A nanobody against a DUF971 domain-containing protein: predict each edit

The target is a DUF971 domain-containing protein from an Acidobacteriota bacterium.

Target sequence: MTESYDRQAPETLALTGDNHVLQINWDDAHVSRHRLDALRAECPCAHCQGHSPEQSLNLTPAQFAGIQLTDMAVVGRYAYNLVFSDGHNTGIYTLKILYELPNSA

Starting nanobody, the binder, numbered sequentially along its chain: QVQLQESGGGLVQAGGSLRLSCAASGRTFSINSMGWFRQAPGKEREFVAAINSRGGYTNYADSVKGRFTISRDNAKNTVYLQMNSLKPEDTAVYYCAALAKDYDNTWKHYWGQGTQVTVSS

Structure prediction before any mutation:
């Protein structure tokens, strides 16, 4: 039976791939490997998602080549705020988003 | 490894106040977040409050906003939860939590043993 991941924090999170990849080891032995440029392009904040129906940002990882993760903080029971080297700090990445996002590395 | 030790729990009348403390010790590169969760009998553990050590950013569960205040003393690696206007539904075991990074670029979640808070009506 597939378990929901919105209630459990991962066991570890680590920068791998010469600090270009966030690797997440979950409590069910699932492993997520997300390039930081892909995570930045997938930022779920309202600005990055273009909440105006007349606007699309179409962010791509190439726009964020070389981006670094400079901080990470817990938000609520289900999310992390990821802070990137371009100063972008408004993204709240839920455990569900991080678990379900396809590996990019 | 980080060890977390809570203190300050106890029995208090509704409308009263308590201040919880949690001291972090052990070797770590950074402690990026500290906070509090709670678990009442028969319920799942729920988020209460968190504080980001670098920016002073705080966030709270809606059920405690305006009544609880999280703060941190960076020199002592200690986080505090000031709980005012306590209600019987605040009764729970309160757990200190931290997200900390070791020198190998790995973050882990650490948990304290918990301290009981009982609010009598």
């Amino acid at each position: 039976m597939t378990e929901s991941y919105d209630r459990q924090a991962p066991e570890t999170l680590a920068l791998t791939g010469d600090n270009h990849v966030l690797q997440i080891n979950w409590d069910d032995a699932h492993v997520s490997r997300h390039r930081l440029d892909a995570l930045r392009a997938e930022c779920p904040c309202a600005h990055c998602q273009g909440h105006s129906p007349e606007q699309s940002l179409n962010l791509t990882p190439a726009q964020f080549a070389g981006i670094q993760l400079t901080d990470m903080a817990v938000v609520g029971r289900y999310a992390y705020n990821l802070v990137f080297s371009d100063g972008h700090n408004t993204g709240i990445y839920t455990l569900k988003i991080l678990y379900e996002l396809p590996n990019s590395a | 490894q980080v060890q977390l030790q809570e203190s300050g729990g106890g029995l208090v009348q509704a409308g009263g106040s308590l201040r919880l403390s949690c001291a972090a010790s052990g070797r770590t590169f950074s402690i990026n977040s500290m906070g509090w969760f709670r678990q009442a009998p028969g319920k799942e553990r729920e988020f209460v409050a968190a504080i980001n050590s670098r920016g002073g950013y705080t966030n709270y569960a809606d059920s405690v906003k305006g009544r609880f205040t999280i703060s941190r003393d960076n020199a002592k690696n200690t986080v505090y939860l000031q709980m005012n206007s306590l209600k019987p539904e605040d009764t729970a075991v309160y757990y200190c939590a931290a997200l900390a990074k070791d020198y190998d670029n790995t973050w882990k979640h650490y948990w304290g043993q918990g301290t009981q808070v009982t609010v009598s009506s």

Every structure here is computed, and so is every effect, which rests on how a model rates the predicted interface; nothing is measured.

Step 1. What verdict would you give arginine in place of Ser33 for binding the target? Ser33 sits in the binder's first binding loop, CDR1. It packs on the target's Ala73 and Val74, and its side chain hydrogen-bonds to the backbone of Val74.

Prediction: Unfavourable; binding goes down, by a large margin, and the edit is dropped. The model finds no pose it trusts for Arg33, so there are no new contacts to read. A likely reason is that a long, charged side chain suits this small, mostly nonpolar patch poorly.

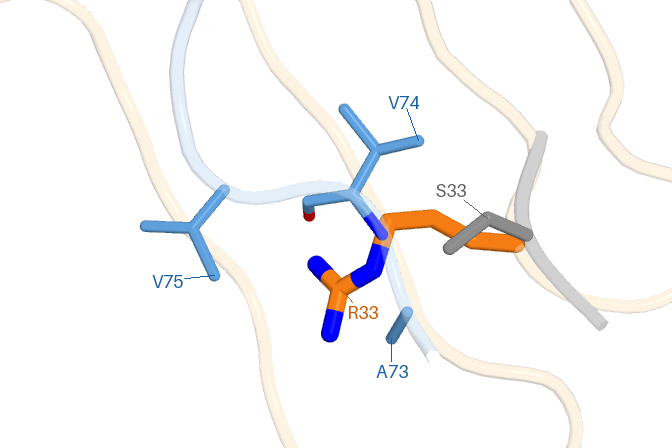
Arginine in place of Ser33, laid onto the earlier design's pose, with the old side chain gray, the new one orange and the target's Ala73, Val74 and Val75 blue. In every panel, a dashed line is a polar contact in that particular model; the description keeps to bonds found in a majority of the models.

Step 2. Does histidine in place of Arg54 enhance binding of the nanobody to the target? Arg54 sits in CDR2 and makes no steady contact with the target.

Prediction: Yes, it enhances binding, and His54 is carried forward. Yet His54 has no steady target contact either, so the contacts do not explain the gain.

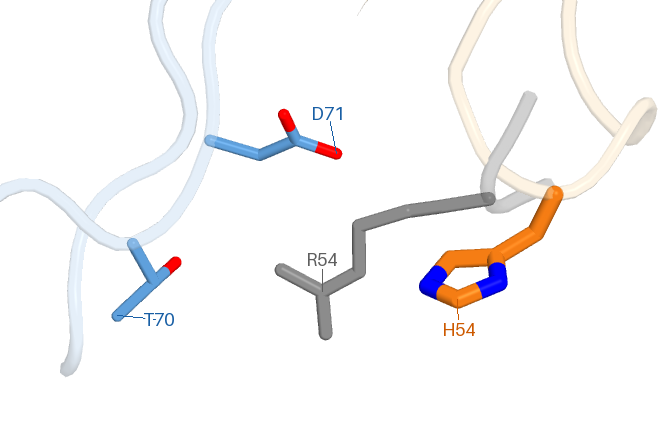
Histidine in place of Arg54, near the target's Thr70 and Asp71.

Step 3. Does aspartate in place of Asn59 lose or gain affinity relative to the best design so far? Asn59, in CDR2, packs on the target's Val75, and its side chain hydrogen-bonds to the backbone of Val74 and Gly76.

Prediction: It loses affinity, and Asn59 stays. Asp59 keeps only the hydrogen bond to the backbone of Gly76. The two side chains are close in size, so the likely culprit is the swap of a neutral amide for a negative charge.

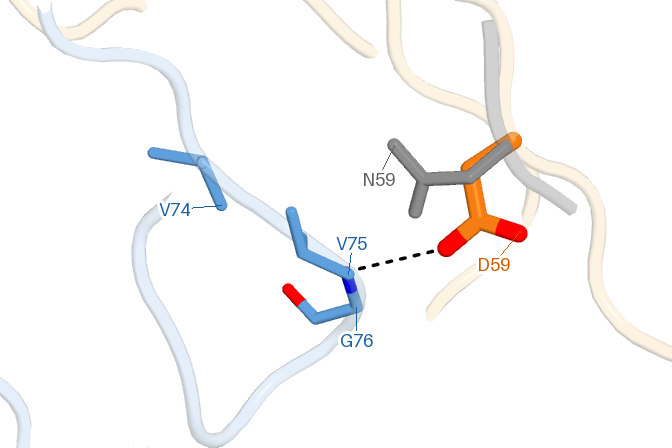
Aspartate in place of Asn59, with the target's Val74, Val75 and Gly76.

Step 4. Is binding lost with alanine in place of Thr106? Thr106 belongs to CDR3 and packs on the target's Thr12 and Ala14.

Prediction: Yes, binding declines, and the edit is not kept. Ala106 still packs on Ala14 but no longer on Thr12. Nearby, the binder's Trp107 gains packing on the target's Leu69, while Asn105 loses its packing on Leu15. The smaller side chain probably covers too little of the target.

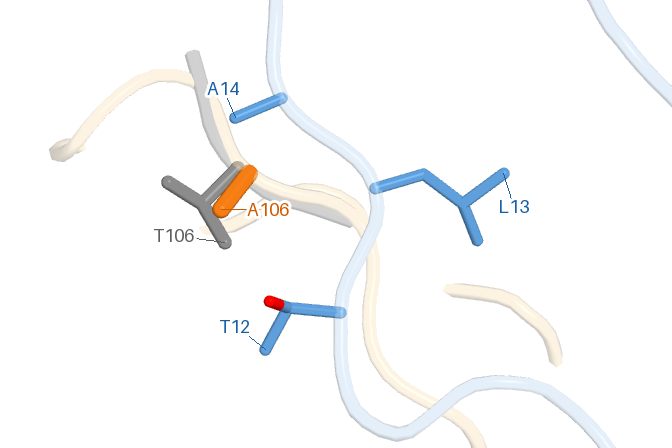
Alanine in place of Thr106, with the target's Thr12, Leu13 and Ala14.

Step 5. What verdict would you give isoleucine in place of His109? His109, late in CDR3, packs on the target's Ala9 and Tyr80 and hydrogen-bonds to Tyr80.

Prediction: Unfavourable; binding drops a long way, and His109 stays. Ile109 only grazes Tyr80. Elsewhere on the binder, Ser33 loses its packing on Val74, Arg45 its backbone hydrogen bond to Arg77, and Lys108 its packing on Thr12. Isoleucine's side chain cannot hydrogen-bond, which probably contributes.

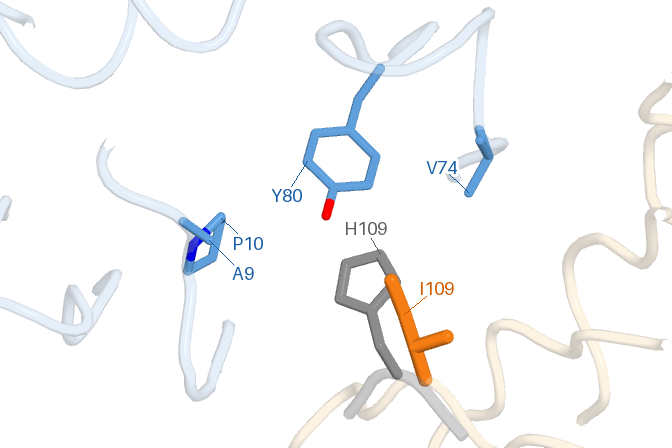
Isoleucine in place of His109, with the target's Ala9, Pro10, Val74 and Tyr80.

Step 6. Does glycine in place of Asn105 enhance binding? Asn105, in CDR3, pairs backbone to backbone with the target's Leu15, packs on it, and hydrogen-bonds to Asn19.

Prediction: No, it reduces binding, and the best design so far is unchanged. Gly105 makes only light contact with Leu13, Ala14 and Leu15. With no side chain, glycine cannot replace the bond to Asn19, and its flexibility may also loosen the backbone pairing.

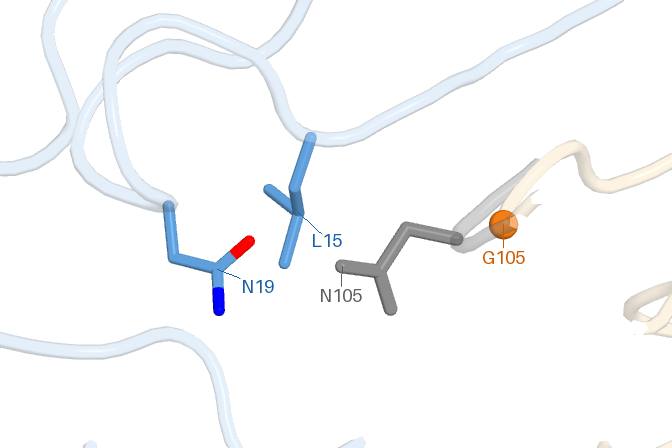
Glycine in place of Asn105, with the target's Leu15 and Asn19.

Step 7. Would tyrosine in place of Asn52 lose or gain affinity? Asn52, in CDR2, makes only slight contact with the target's Ala73.

Prediction: It loses affinity, and heavily, so Asn52 remains. This comes despite new contacts: Tyr52 packs on Ala73, Asn81 and Val83 and hydrogen-bonds to Asn81, and the binder's Phe47 now packs on Val75. In exchange, Ser33 loses packing on Val74, Tyr57 loses packing on Val75, and Asn59 loses its bond to the backbone of Val74. The bulky ring probably disturbs neighbours that already fit.

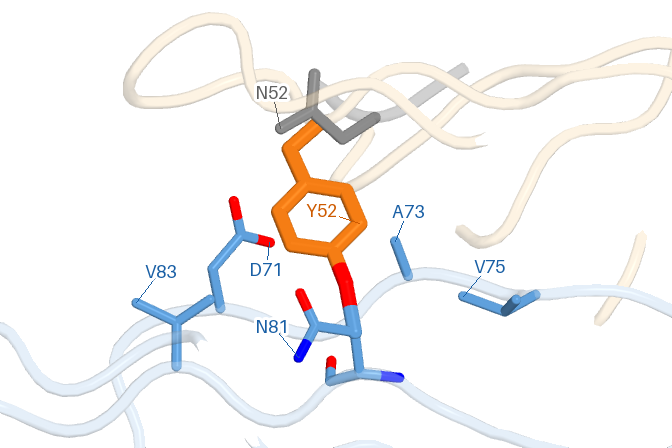
Tyrosine in place of Asn52, with the target's Asp71, Ala73, Val75, Asn81 and Val83.

Step 8. Is binding lost with phenylalanine in place of His109? As before, His109 packs on the target's Ala9 and Tyr80 and hydrogen-bonds to Tyr80.

Prediction: Yes, binding declines sharply, and the edit is dropped. Phe109 packs on Val74 and Tyr80 but loses Ala9 and the hydrogen bond, and Lys108 stops packing on Thr12. An aromatic ring without a polar group seems not to be enough here.

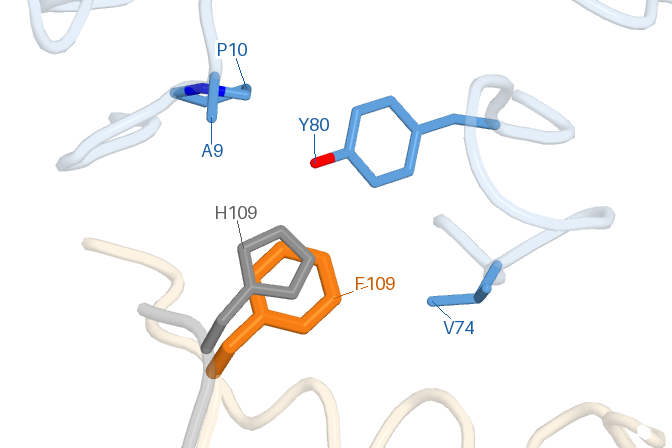
Phenylalanine in place of His109, with the target's Ala9, Pro10, Val74 and Tyr80.

Step 9. How would you judge phenylalanine in place of Asn105 for binding the target? Asn105 still has its backbone pairing with and packing on Leu15, and its hydrogen bond to Asn19.

Prediction: Unfavourable; binding falls by a large margin, and Asn105 stays. Phe105 merely brushes Leu13, Ala14 and Leu15. Its side chain is larger and cannot hydrogen-bond, so it probably suits neither the space nor Asn19.

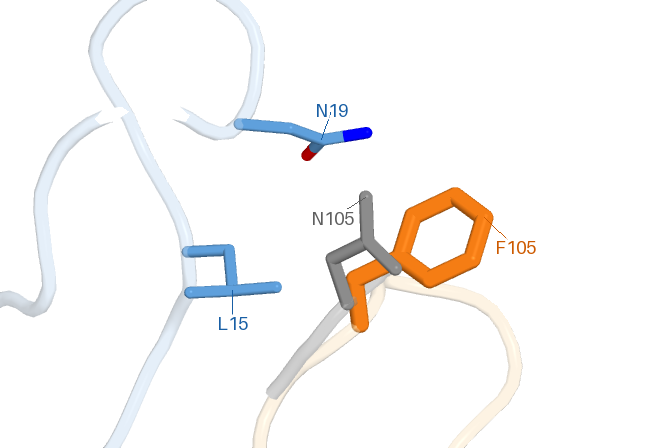
Phenylalanine in place of Asn105, with the target's Leu15 and Asn19.

Step 10. Does arginine in place of Lys108 improve binding? Lys108, in CDR3, packs on the target's Thr12.

Prediction: Yes, it enhances binding, and Arg108 joins His54 in the best design so far. Arg108 packs on Thr12 just as lysine does. Around it, Asn105's side chain gains a hydrogen bond to the backbone of Leu15 but loses packing there, and Trp107 loses packing on Ala14. Positive charge is kept, but this mixed exchange does not clearly account for the gain.

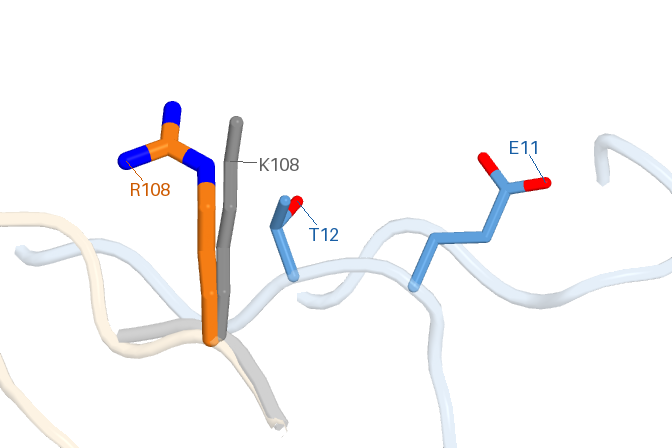
Arginine in place of Lys108, with the target's Glu11 and Thr12.

Step 11. Relative to the best design so far, does lysine in place of Ser33 lose or gain affinity? Ser33 packs on the target's Ala73 and Val74 and hydrogen-bonds to the backbone of Val74.

Prediction: It loses affinity, by a wide margin, and serine is retained. Once more the model settles on no reliable pose, so the new contacts are unknown. As with arginine, length and charge are the likely problem.

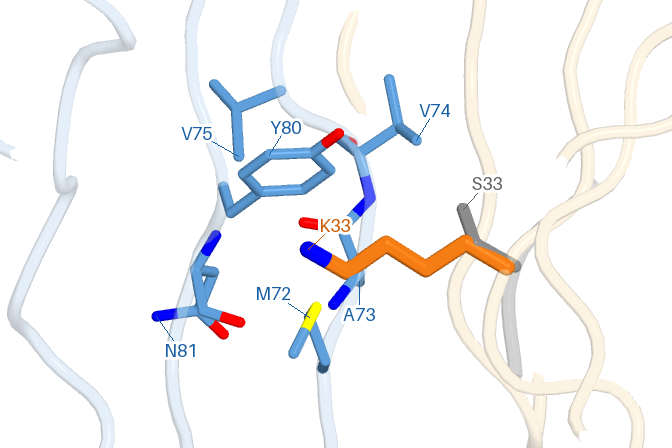
Lysine in place of Ser33, laid onto the earlier design's pose, with the target's Met72, Ala73, Val74, Val75, Tyr80 and Asn81.

Step 12. Is binding lost with tyrosine in place of His109? The histidine packs on the target's Ala9 and Tyr80 and hydrogen-bonds to Tyr80.

Prediction: Yes, binding declines, and the edit goes no further. Tyr109 keeps both the packing and the hydrogen bond at Tyr80 but loses Ala9. Trp107 regains Ala14, while Phe37 loses packing on Arg77. Tyrosine's larger side chain may fit less neatly beside Ala9.

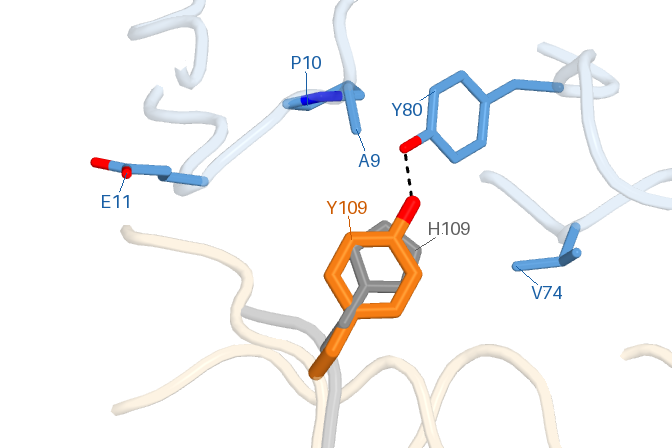
Tyrosine in place of His109, with the target's Ala9, Pro10, Glu11, Val74 and Tyr80.

Step 13. What is your verdict on proline in place of Asn105? Asn105 now pairs backbone to backbone with the target's Leu15, and its side chain hydrogen-bonds to Leu15's backbone and to Asn19.

Prediction: Unfavourable; binding goes down steeply, and Asn105 is kept. Pro105 has no steady contact with the target. Proline has a rigid ring and no polar side-chain group, so it probably cannot support this bonding.

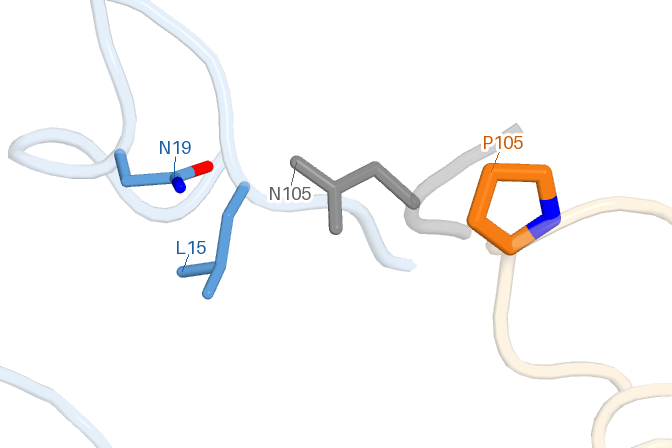
Proline in place of Asn105, with the target's Leu15 and Asn19.

Step 14. Does arginine in place of His109 strengthen the nanobody's hold on the target? His109 has the same contacts with Ala9 and Tyr80 as before.

Prediction: No, it reduces binding, and histidine stays. Arg109 touches Val74, Arg77 and Tyr80 only lightly, although Trp107 regains packing on Ala14. Placing a positive charge near the target's own Arg77 may be part of the cost.

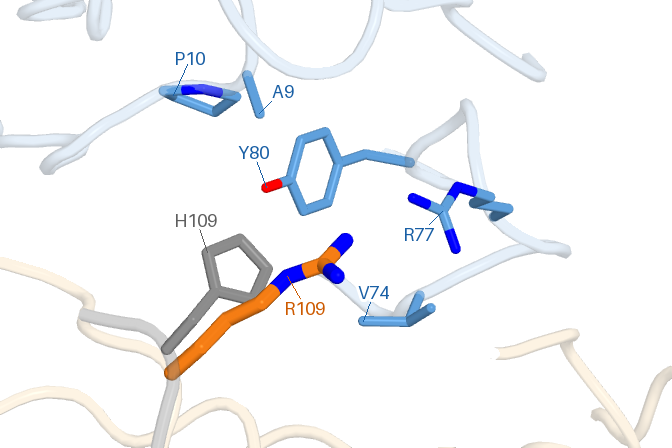
Arginine in place of His109, with the target's Ala9, Pro10, Val74, Arg77 and Tyr80.

Step 15. Isoleucine in place of His109 returns, this time alongside Arg108. Does it lose or gain affinity? His109 still packs on Ala9 and Tyr80 and hydrogen-bonds to Tyr80.

Prediction: It loses affinity, again by a large margin, and is not adopted. Ile109 barely meets Tyr80. Phe37 loses Arg77, Tyr57 loses Val75, and Asn105 loses its side-chain bond to the backbone of Leu15. The missing polar group is again a likely factor.

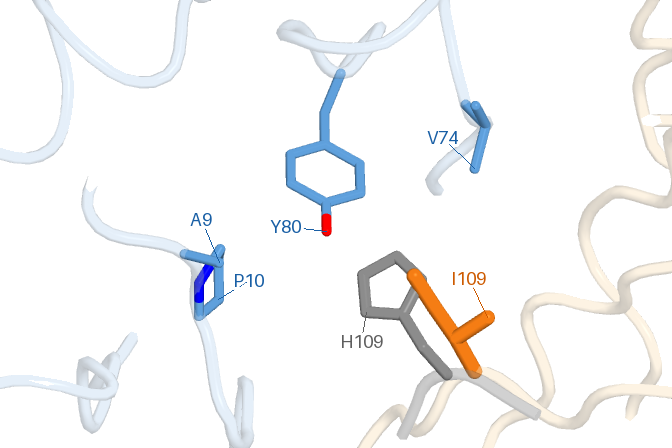
Isoleucine in place of His109 in the design carrying Arg108, with the target's Ala9, Pro10, Val74 and Tyr80.

Step 16. Is binding lost with lysine in place of Ser53? Ser53, in CDR2, hydrogen-bonds to the target's Asp71.

Prediction: No, it's preserved; the change is about neutral, and Ser53 stays. Lys53 touches Asp71 only slightly. Attraction between opposite charges may offset the lost hydrogen bond.

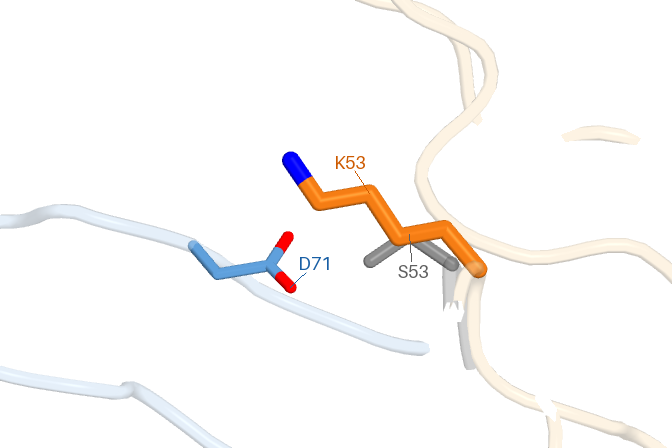
Lysine in place of Ser53, with the target's Asp71.

The overall best design is the start with two edits, histidine at 54 and arginine at 108, and it is predicted to bind better than the start.

Final design: QVQLQESGGGLVQAGGSLRLSCAASGRTFSINSMGWFRQAPGKEREFVAAINSHGGYTNYADSVKGRFTISRDNAKNTVYLQMNSLKPEDTAVYYCAALAKDYDNTWRHYWGQGTQVTVSS

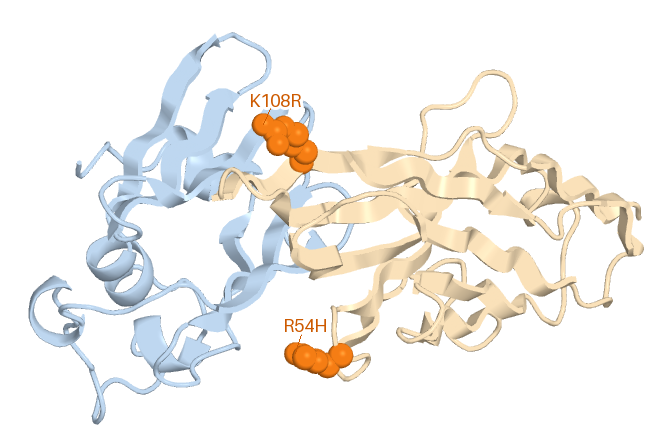
The whole final complex, with the target pale blue, the binder pale orange and the side chains that differ from the start as orange spheres.

What does this target want from a binder? The predictions favor a snug, mostly polar fit along its exposed strand edges. At 33, keep a small side chain that can hydrogen-bond, since both long, charged replacements fail badly. At 59, a neutral amide beats a negative charge. At 105, keep asparagine: glycine, phenylalanine and proline all lose its bonds to Leu15 and Asn19. At 106, threonine's extra reach to Thr12 beats alanine. At 109, keep histidine. The nonpolar replacements fare worst, but tyrosine also falls short while still bonding to Tyr80, so that bond alone is not enough.

Avoid adding bulk at 52, where new contacts come at the neighbours' expense. Position 53 tolerates lysine without gaining from it. Histidine at 54 and arginine at 108 are favored for reasons the contacts leave open. The binder's Leu99 and Trp107 pack on the target's nonpolar residues, and Glu44 forms a salt bridge with Arg77. These look worth keeping, though no edit here tests them.